Substitutions in a minibinder for a mycobacterial HIT domain protein

The starting design is an 88-residue minibinder that lays three strands and a C-terminal helix against its target, a HIT domain-containing protein from Mycobacteriaceae. Every structure and every effect on binding described here is predicted by computation, and none is measured.

Target sequence: MNLNMTGCGVCGFGLWLPIAQLSASDAGLYDDGRFPGRMLVTAREHHDHLDEMPADELGWFMADVQRASRALRSLPNVQRVNVAVLGNRERHVHAHLIPRRPGESNAKSAPWDGADPRVLLEPATRVELINRLRELLIV

Starting binder sequence: GGSSEYFKEAVKKVKELFENSKVFNVYPYKDKIVLSAETKDGKVVPLEIDKSKITDEEKEEILKIIEENDPDLLKYYYEDYEKYDENI

Structure prediction before any mutation:
Amino acid sequence: MNLNMTGCGVCGFGLWLPIAQLSASDAGLYDDGRFPGRMLVTAREHHDHLDEMPADELGWFMADVQRASRALRSLPNVQRVNVAVLGNRERHVHAHLIPRRPGESNAKSAPWDGADPRVLLEPATRVELINRLRELLIV
Amino acid sequence: GGSSEYFKEAVKKVKELFENSKVFNVYPYKDKIVLSAETKDGKVVPLEIDKSKITDEEKEEILKIIEENDPDLLKYYYEDYEKYDENI
């Protein structure tokens, strides 16, 4: 799968569905029909761990996360955005931004606890989300 | 059976999409091949090709046209895209 049009020169990590270049990060859609609008915000410079980022770069990365989270909260019916920086499979620092809505089967749990099986977005919905998030994030 | 007209139109649409836009993603979805492209005005549009309306040979010809335009688009086409799901 082609994960990024300009993948990381260190590890090859990249965004499959690009939305926007932010200050210190690249944002893309994560195709997850359980949480429509789920995004990745990926640090542009390669770091294996948050604690290895220079403080100013970490600050810009987190400001990008804040901006993308705000965009997600403007989508219909989004009550909360969960933010997770993990990295167990993809070591390049990135954040998942997961919009949460009423009526989810696991609405009171972490996104991975008791969730329905992963399904892909309908193609038209996927495109609509990309276009909308681009409008919100490309100033 | 009956796929010749649909197939010819699908080939035409794929070629036109590459000519008029930047195709950046190709993936399987149910019985479809889905291409995602960015038009010159910055909008993203899909092109969906229904695999149930074409033969396996016609499908491979469409994939070959895609590969000839940009071989990187199909690098992971047959892989399970759950591979980039982060461990939570």

The binder's strands face a target helix and the loop leading into it. On the first strand, Y29 lies along target L120 to P123, Y27 rests on target R126, and N25 hydrogen bonds to that same arginine. On the third, V44 and P46 cover target V127. Binder E38 and K43 form salt bridges with target R134 and E135, respectively, while Y81 on the C-terminal helix leans on target L120.

Target residues are always labelled as such, and all others belong to the binder. Each design is made from, and compared with, the best one so far, called the parent.

1. N25G+D85N is far inferior to the starting design by the score, and no reliable binding pose emerges. In the parent, N25 touches target W16 and L17 and hydrogen bonds to target R126, whereas D85 only grazes the target. Glycine removes the bonding side chain and tends to destabilize a strand, which makes it the likelier cause, although the two substitutions are not tested apart.

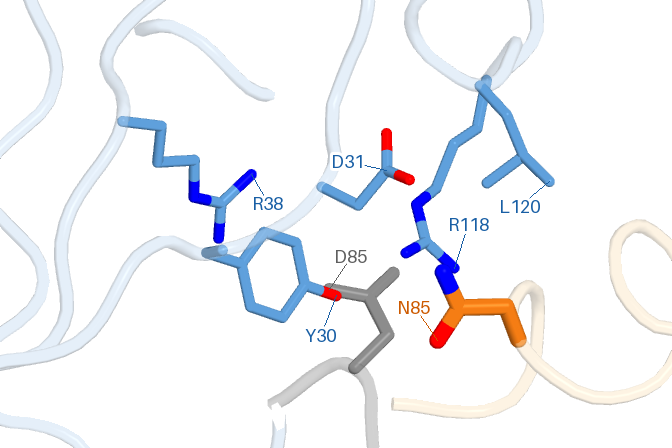
D85N laid onto the parent's pose near target Y30, R118 and L120, with the old side chain gray, the new one orange and target residues blue. In every panel, a dashed line is a polar contact in that particular model; some don't hold up in repeat predictions, and the text doesn't count them.

2. P28V gives a design that is inferior by the score. The proline, between the two tyrosines of the first strand, only brushes target L120, and valine finds no lasting contact. The effects appear nearby: Y29 and K30 lose their hold on target E122, while Y27 gains target D31 and F24 gains target L17. Proline may therefore shape the strand in a way that positions its neighbors.

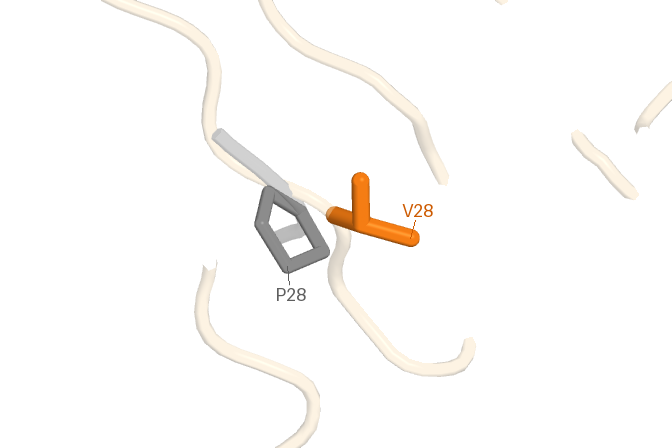
P28V, with no target residue close enough to be drawn.

3. With F24L+V44L, the design is far inferior by the score and cannot be placed on the target with confidence. In the parent, F24 contacts target M5 and P18, and V44 fits among target V127, I130 and R134 while its backbone hydrogen bonds to target N131. Both substitutions keep hydrophobic character but alter shape, giving up a flat ring at one site and a compact, strand-favoring side chain at the other. Either could be responsible.

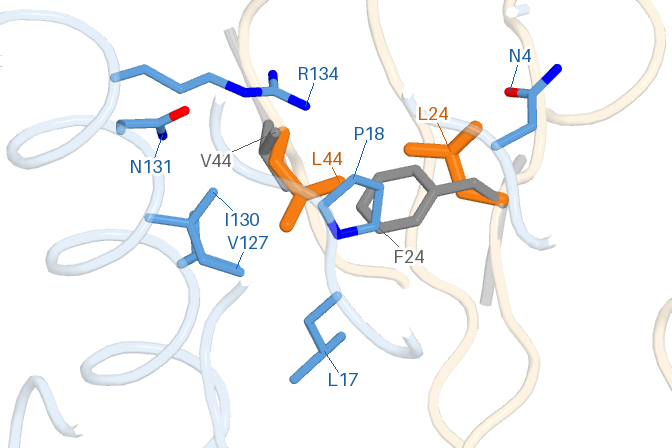
F24L and V44L, with target L17, P18, V127, I130, N131 and R134.

4. N87L is superior by the score, and this design becomes the parent. Near the end of the C-terminal helix, asparagine scarcely reaches target L86, but leucine settles against target R38. An arginine offers nonpolar carbons as well as a charged tip, which may explain why leucine suits this spot. Elsewhere, Y27 adds a contact with target L120.

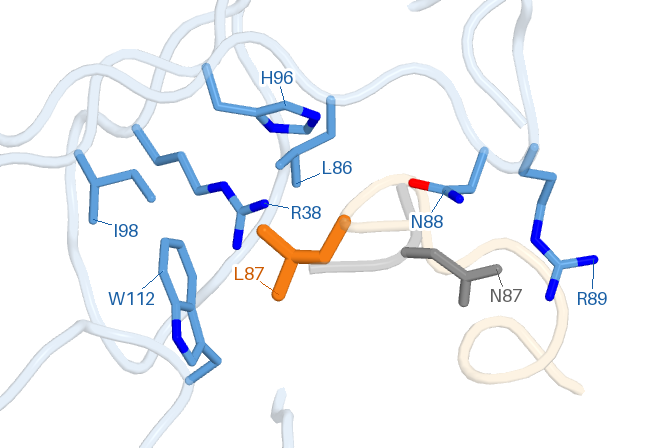
N87L among target residues including R38, L86 and W112.

5. N25D+V45I proves superior by the score, so both substitutions are carried forward. Aspartate keeps the contact with target L17 and turns the hydrogen bond to target R126 into a salt bridge, adding charge with almost no change in size. Position 45, on the third strand, only skims target V127 with either side chain. The binder also shifts: I88 gains packing against target E90 and backbone hydrogen bonds to target H94 and H96, while L87 leaves target R38 and Y76 leaves target W16. The salt bridge is an attractive explanation, but its share cannot be separated from these other changes.

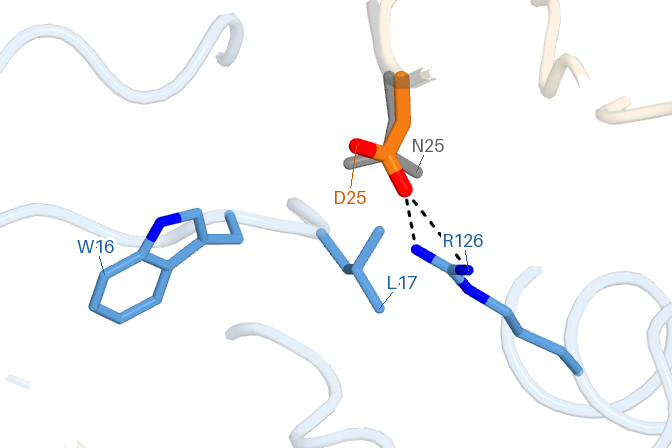
N25D beside target W16, L17 and R126.

6. Y27F+L87V is, by the score, far inferior to the new parent, and its pose is uncertain. Y27 had rested on target L120 and R126 and hydrogen bonded to the latter; phenylalanine keeps the ring but lacks the hydroxyl. L87 had come to lie against target W112, which the shorter valine may not reach. Two conservative substitutions can thus be costly together, though the cost of each is unknown.

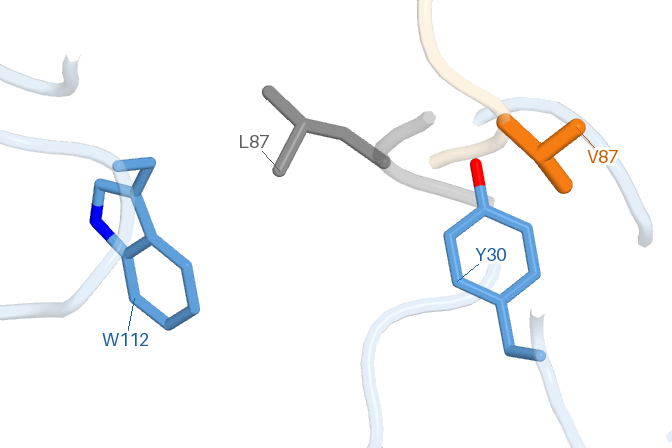
L87V laid onto the parent's pose, with target Y30 and W112.

7. The pair F24M+Y29M is far inferior by the score and yields no dependable model of the complex. Both first-strand rings give way to flexible methionine. In the parent, F24 touches target P18, while Y29 spans target L120, L121, E122 and P123. Losing the broad tyrosine face over that stretch plausibly matters more, but this design does not isolate it.

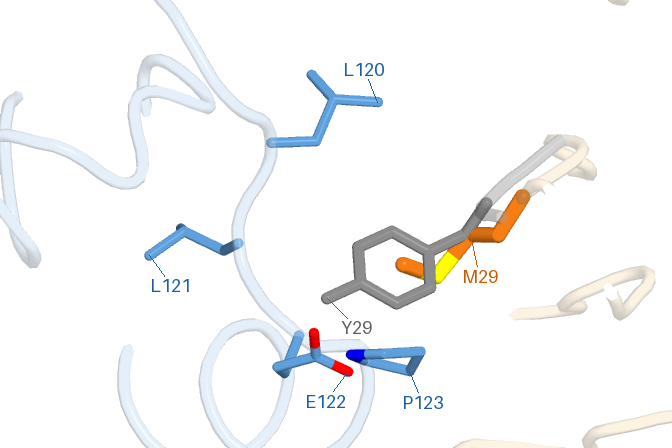
Y29M alongside target L120, L121, E122 and P123.

8. D80Q+E82Y is about level with the parent by the score and is not kept. Loop residue D80 has no steady partner, and glutamine there just reaches target W16. On the C-terminal helix, E82 grazes target R118, and tyrosine makes no lasting contact. The pose shifts, bringing Y76 and K83 onto target W16 and Y84 onto target Y30, without net benefit. Both substituted positions appear peripheral.

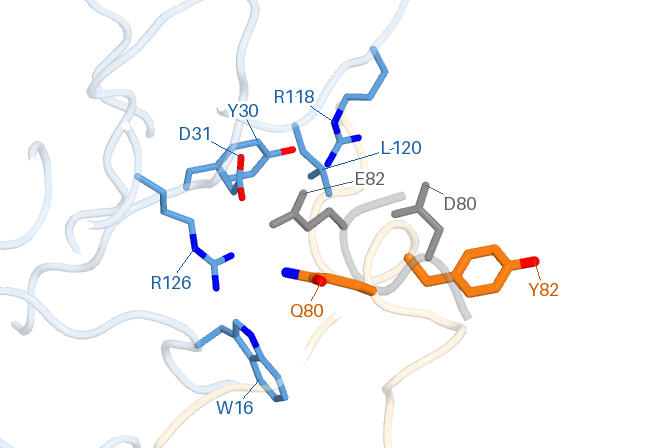
D80Q and E82Y, with target residues including W16, Y30 and R118.

9. D25E+E38D leaves the design far inferior by the score, with no trustworthy pose. Both positions form salt bridges in the parent, D25 with target R126 and E38, on the second strand, with target R134. The charges are preserved, but one side chain grows by a methylene group and the other shrinks by one. This suggests that at least one bridge depends on reach as well as charge.

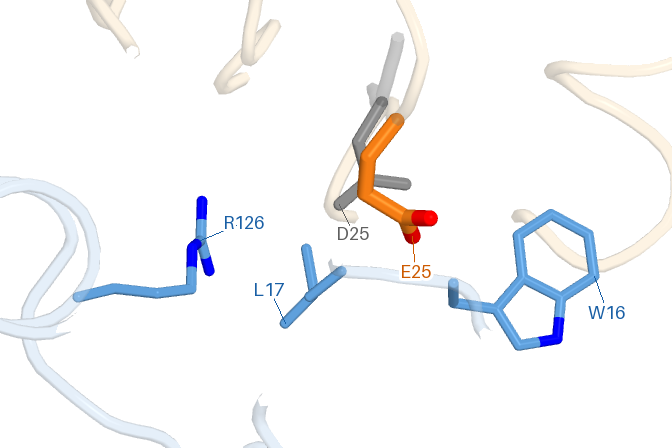
D25E near target W16, L17 and R126.

10. Y29P alone is far inferior by the score, and the binder has no well-defined position on the target. Proline removes the ring that covers target L120 to P123. It also lacks a backbone amide hydrogen and restricts the chain's geometry, so the damage may come from lost packing, a distorted strand or both.

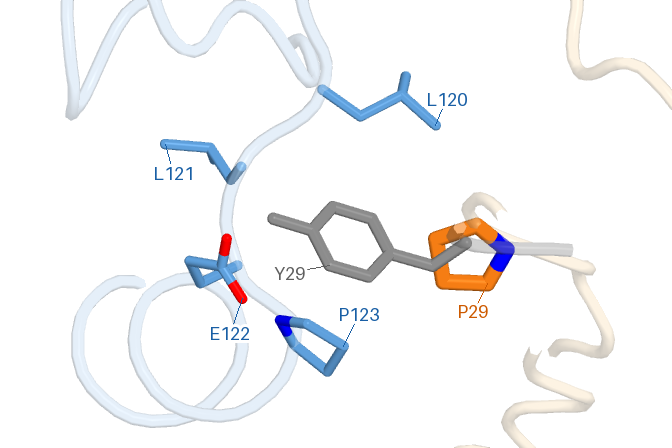
Y29P with the target segment from L120 to P123.

11. With D25W, the result is far inferior by the score, and no convincing complex is predicted. Tryptophan cannot replace the salt bridge to target R126, and its large ring probably crowds the space beside target L17. Designs with glycine or glutamate here also fare poorly, albeit with second substitutions, so the position seems to prefer a short polar side chain.

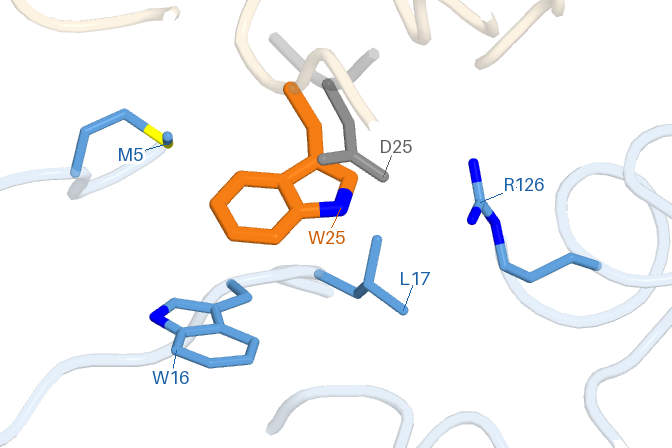
D25W with target M5, W16, L17 and R126.

12. Y27G is far inferior by the score, although a pose is still predicted. Glycine makes no lasting contact where tyrosine had covered target L120 and R126 and hydrogen bonded to the arginine. New interactions appear, including hydrogen bonds from S36 to target R126 and from the Y84 backbone to target R118, but they do not compensate. The tyrosine probably supplies important packing, and glycine may also loosen the strand.

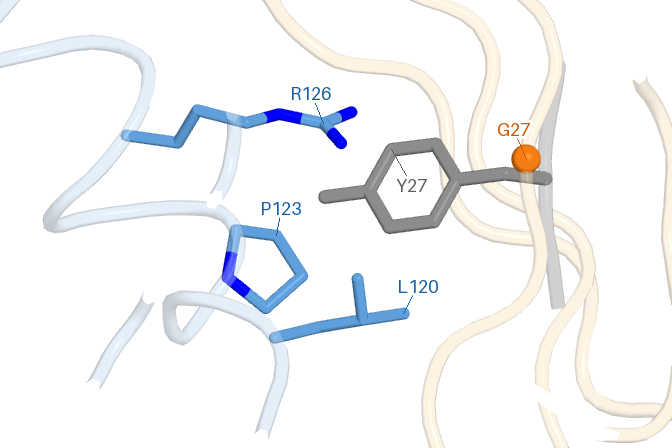
Y27G next to target L120, P123 and R126.

13. P46H+D85L is superior by the score and replaces the parent. On the third strand, proline had touched only target V127, whereas histidine extends across target P123, A124 and V127. On the C-terminal helix, D85 had hydrogen bonded to target Y30; leucine instead meets the nonpolar target V119 and L120. The binder shifts, and S36 gains a hydrogen bond to target R126, while D25 leaves target L17 and I88 leaves target E90 and H94. Broader packing is a reasonable explanation, and either substitution or both may provide the benefit.

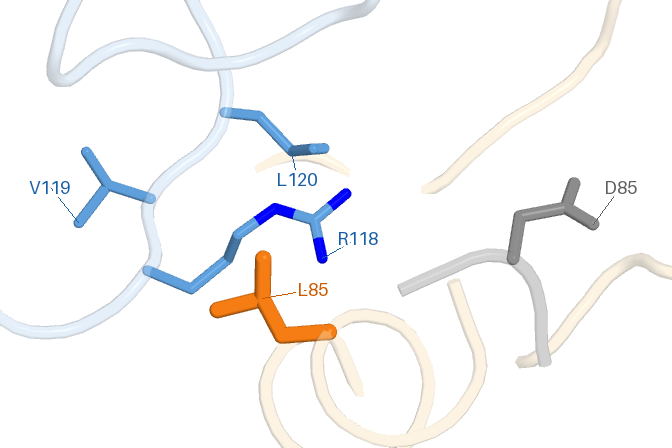
D85L, with the old binder laid onto the new pose beside target R118, V119 and L120.

14. V44N makes the design far inferior by the score, and its placement becomes unreliable. Valine sits against target V127 and I130, with its backbone bonded to target N131. Asparagine is similar in size but puts a polar amide on this hydrophobic patch and is less suited to a strand. The backbone bond needs no particular side chain in principle, but it may rely on the adjacent packing to stay aligned.

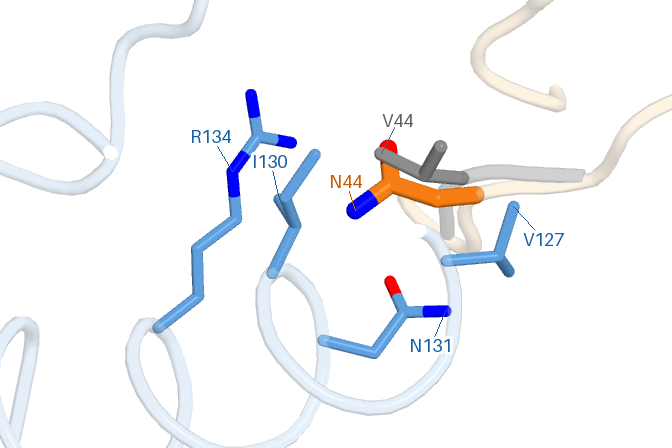
V44N laid onto the parent's pose, with target V127, I130, N131 and R134.

15. F24W+H46Y comes out far inferior by the score. F24 only brushes target L3 and L17 in this parent, while tryptophan lies against target L17, P18 and R134. Tyrosine at position 46 meets the same target residues as histidine: P123, A124 and V127. The contacts do not explain the decline, and they show that touching more of the target does not guarantee better predicted binding.

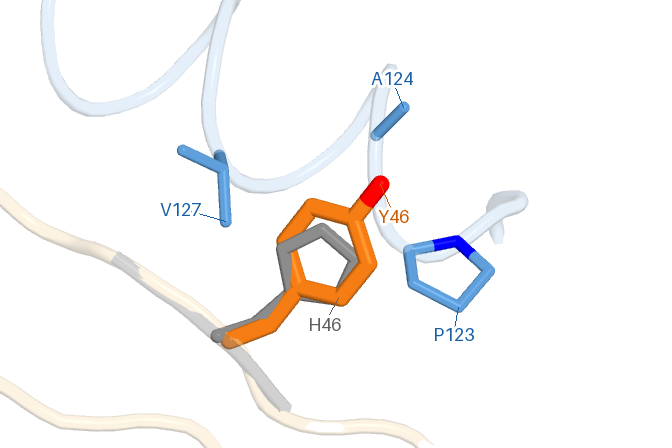
H46Y against target P123, A124 and V127.

16. Y29K+H46R is far inferior by the score and has no credible pose. In the parent, Y29 covers target L120 to P123 and hydrogen bonds to target E122, while H46 covers the start of the target helix. Lysine might seem a good partner for that glutamate, but both substitutions trade a ring for a long, flexible, positively charged chain. Lost packing or repulsion from nearby target R126 could account for the result.

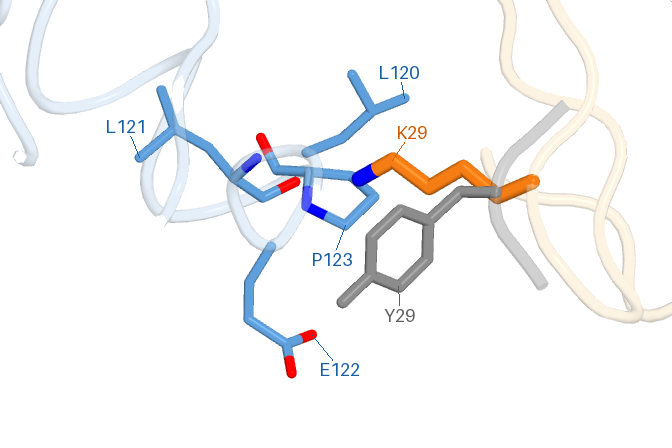
Y29K laid onto the parent's pose, with target L120, L121, E122 and P123.

Design 13 is the best of the series. It carries N25D+V45I+P46H+D85L+N87L, is far superior to the starting design by the score, and has a confidently predicted interface.

Final binder sequence: GGSSEYFKEAVKKVKELFENSKVFDVYPYKDKIVLSAETKDGKVIHLEIDKSKITDEEKEEILKIIEENDPDLLKYYYEDYEKYLELI

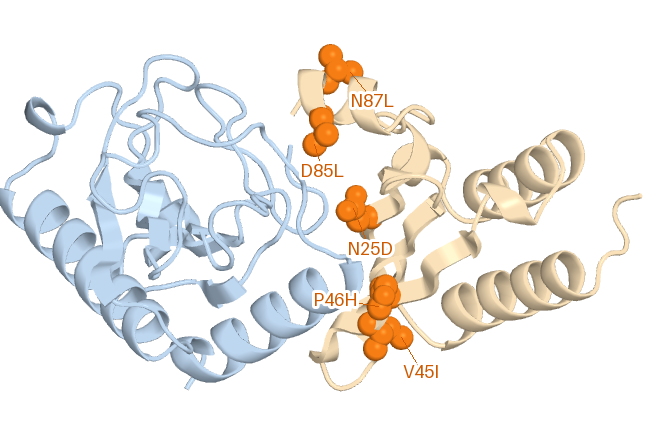
The whole final complex, with the target pale blue, the binder pale orange and side chains that differ from the start shown as orange spheres.

The predictions favor a binder that covers the target from V119 to E135, pairing its charges and packing against the nonpolar surface between them. Target R126 is best met by a short acidic residue at position 25, a tyrosine at 27 and a hydrogen bond from S36. Y29 supplies a broad ring over target L120 to P123, and V44 a compact hydrophobic group against target V127 and I130. Farther along, E38 and K43 pair with target R134 and E135. Histidine at 46 and leucine at 85 are favored together, covering the start of the target helix and target V119 and L120, respectively. Leucine is also preferred to asparagine at 87, although it is not among the final interface contacts.

The predictions disfavor glycine or proline in place of the first-strand tyrosines, valine in place of P28, a bulky ring at 25 and a polar amide at 44. Paired substitutions further caution against resizing the salt-bridging acids, enlarging the rings at 24 and 46 together, or exchanging interface rings for flexible chains. Peripheral positions such as 80 and 82 appear to leave more room for variation.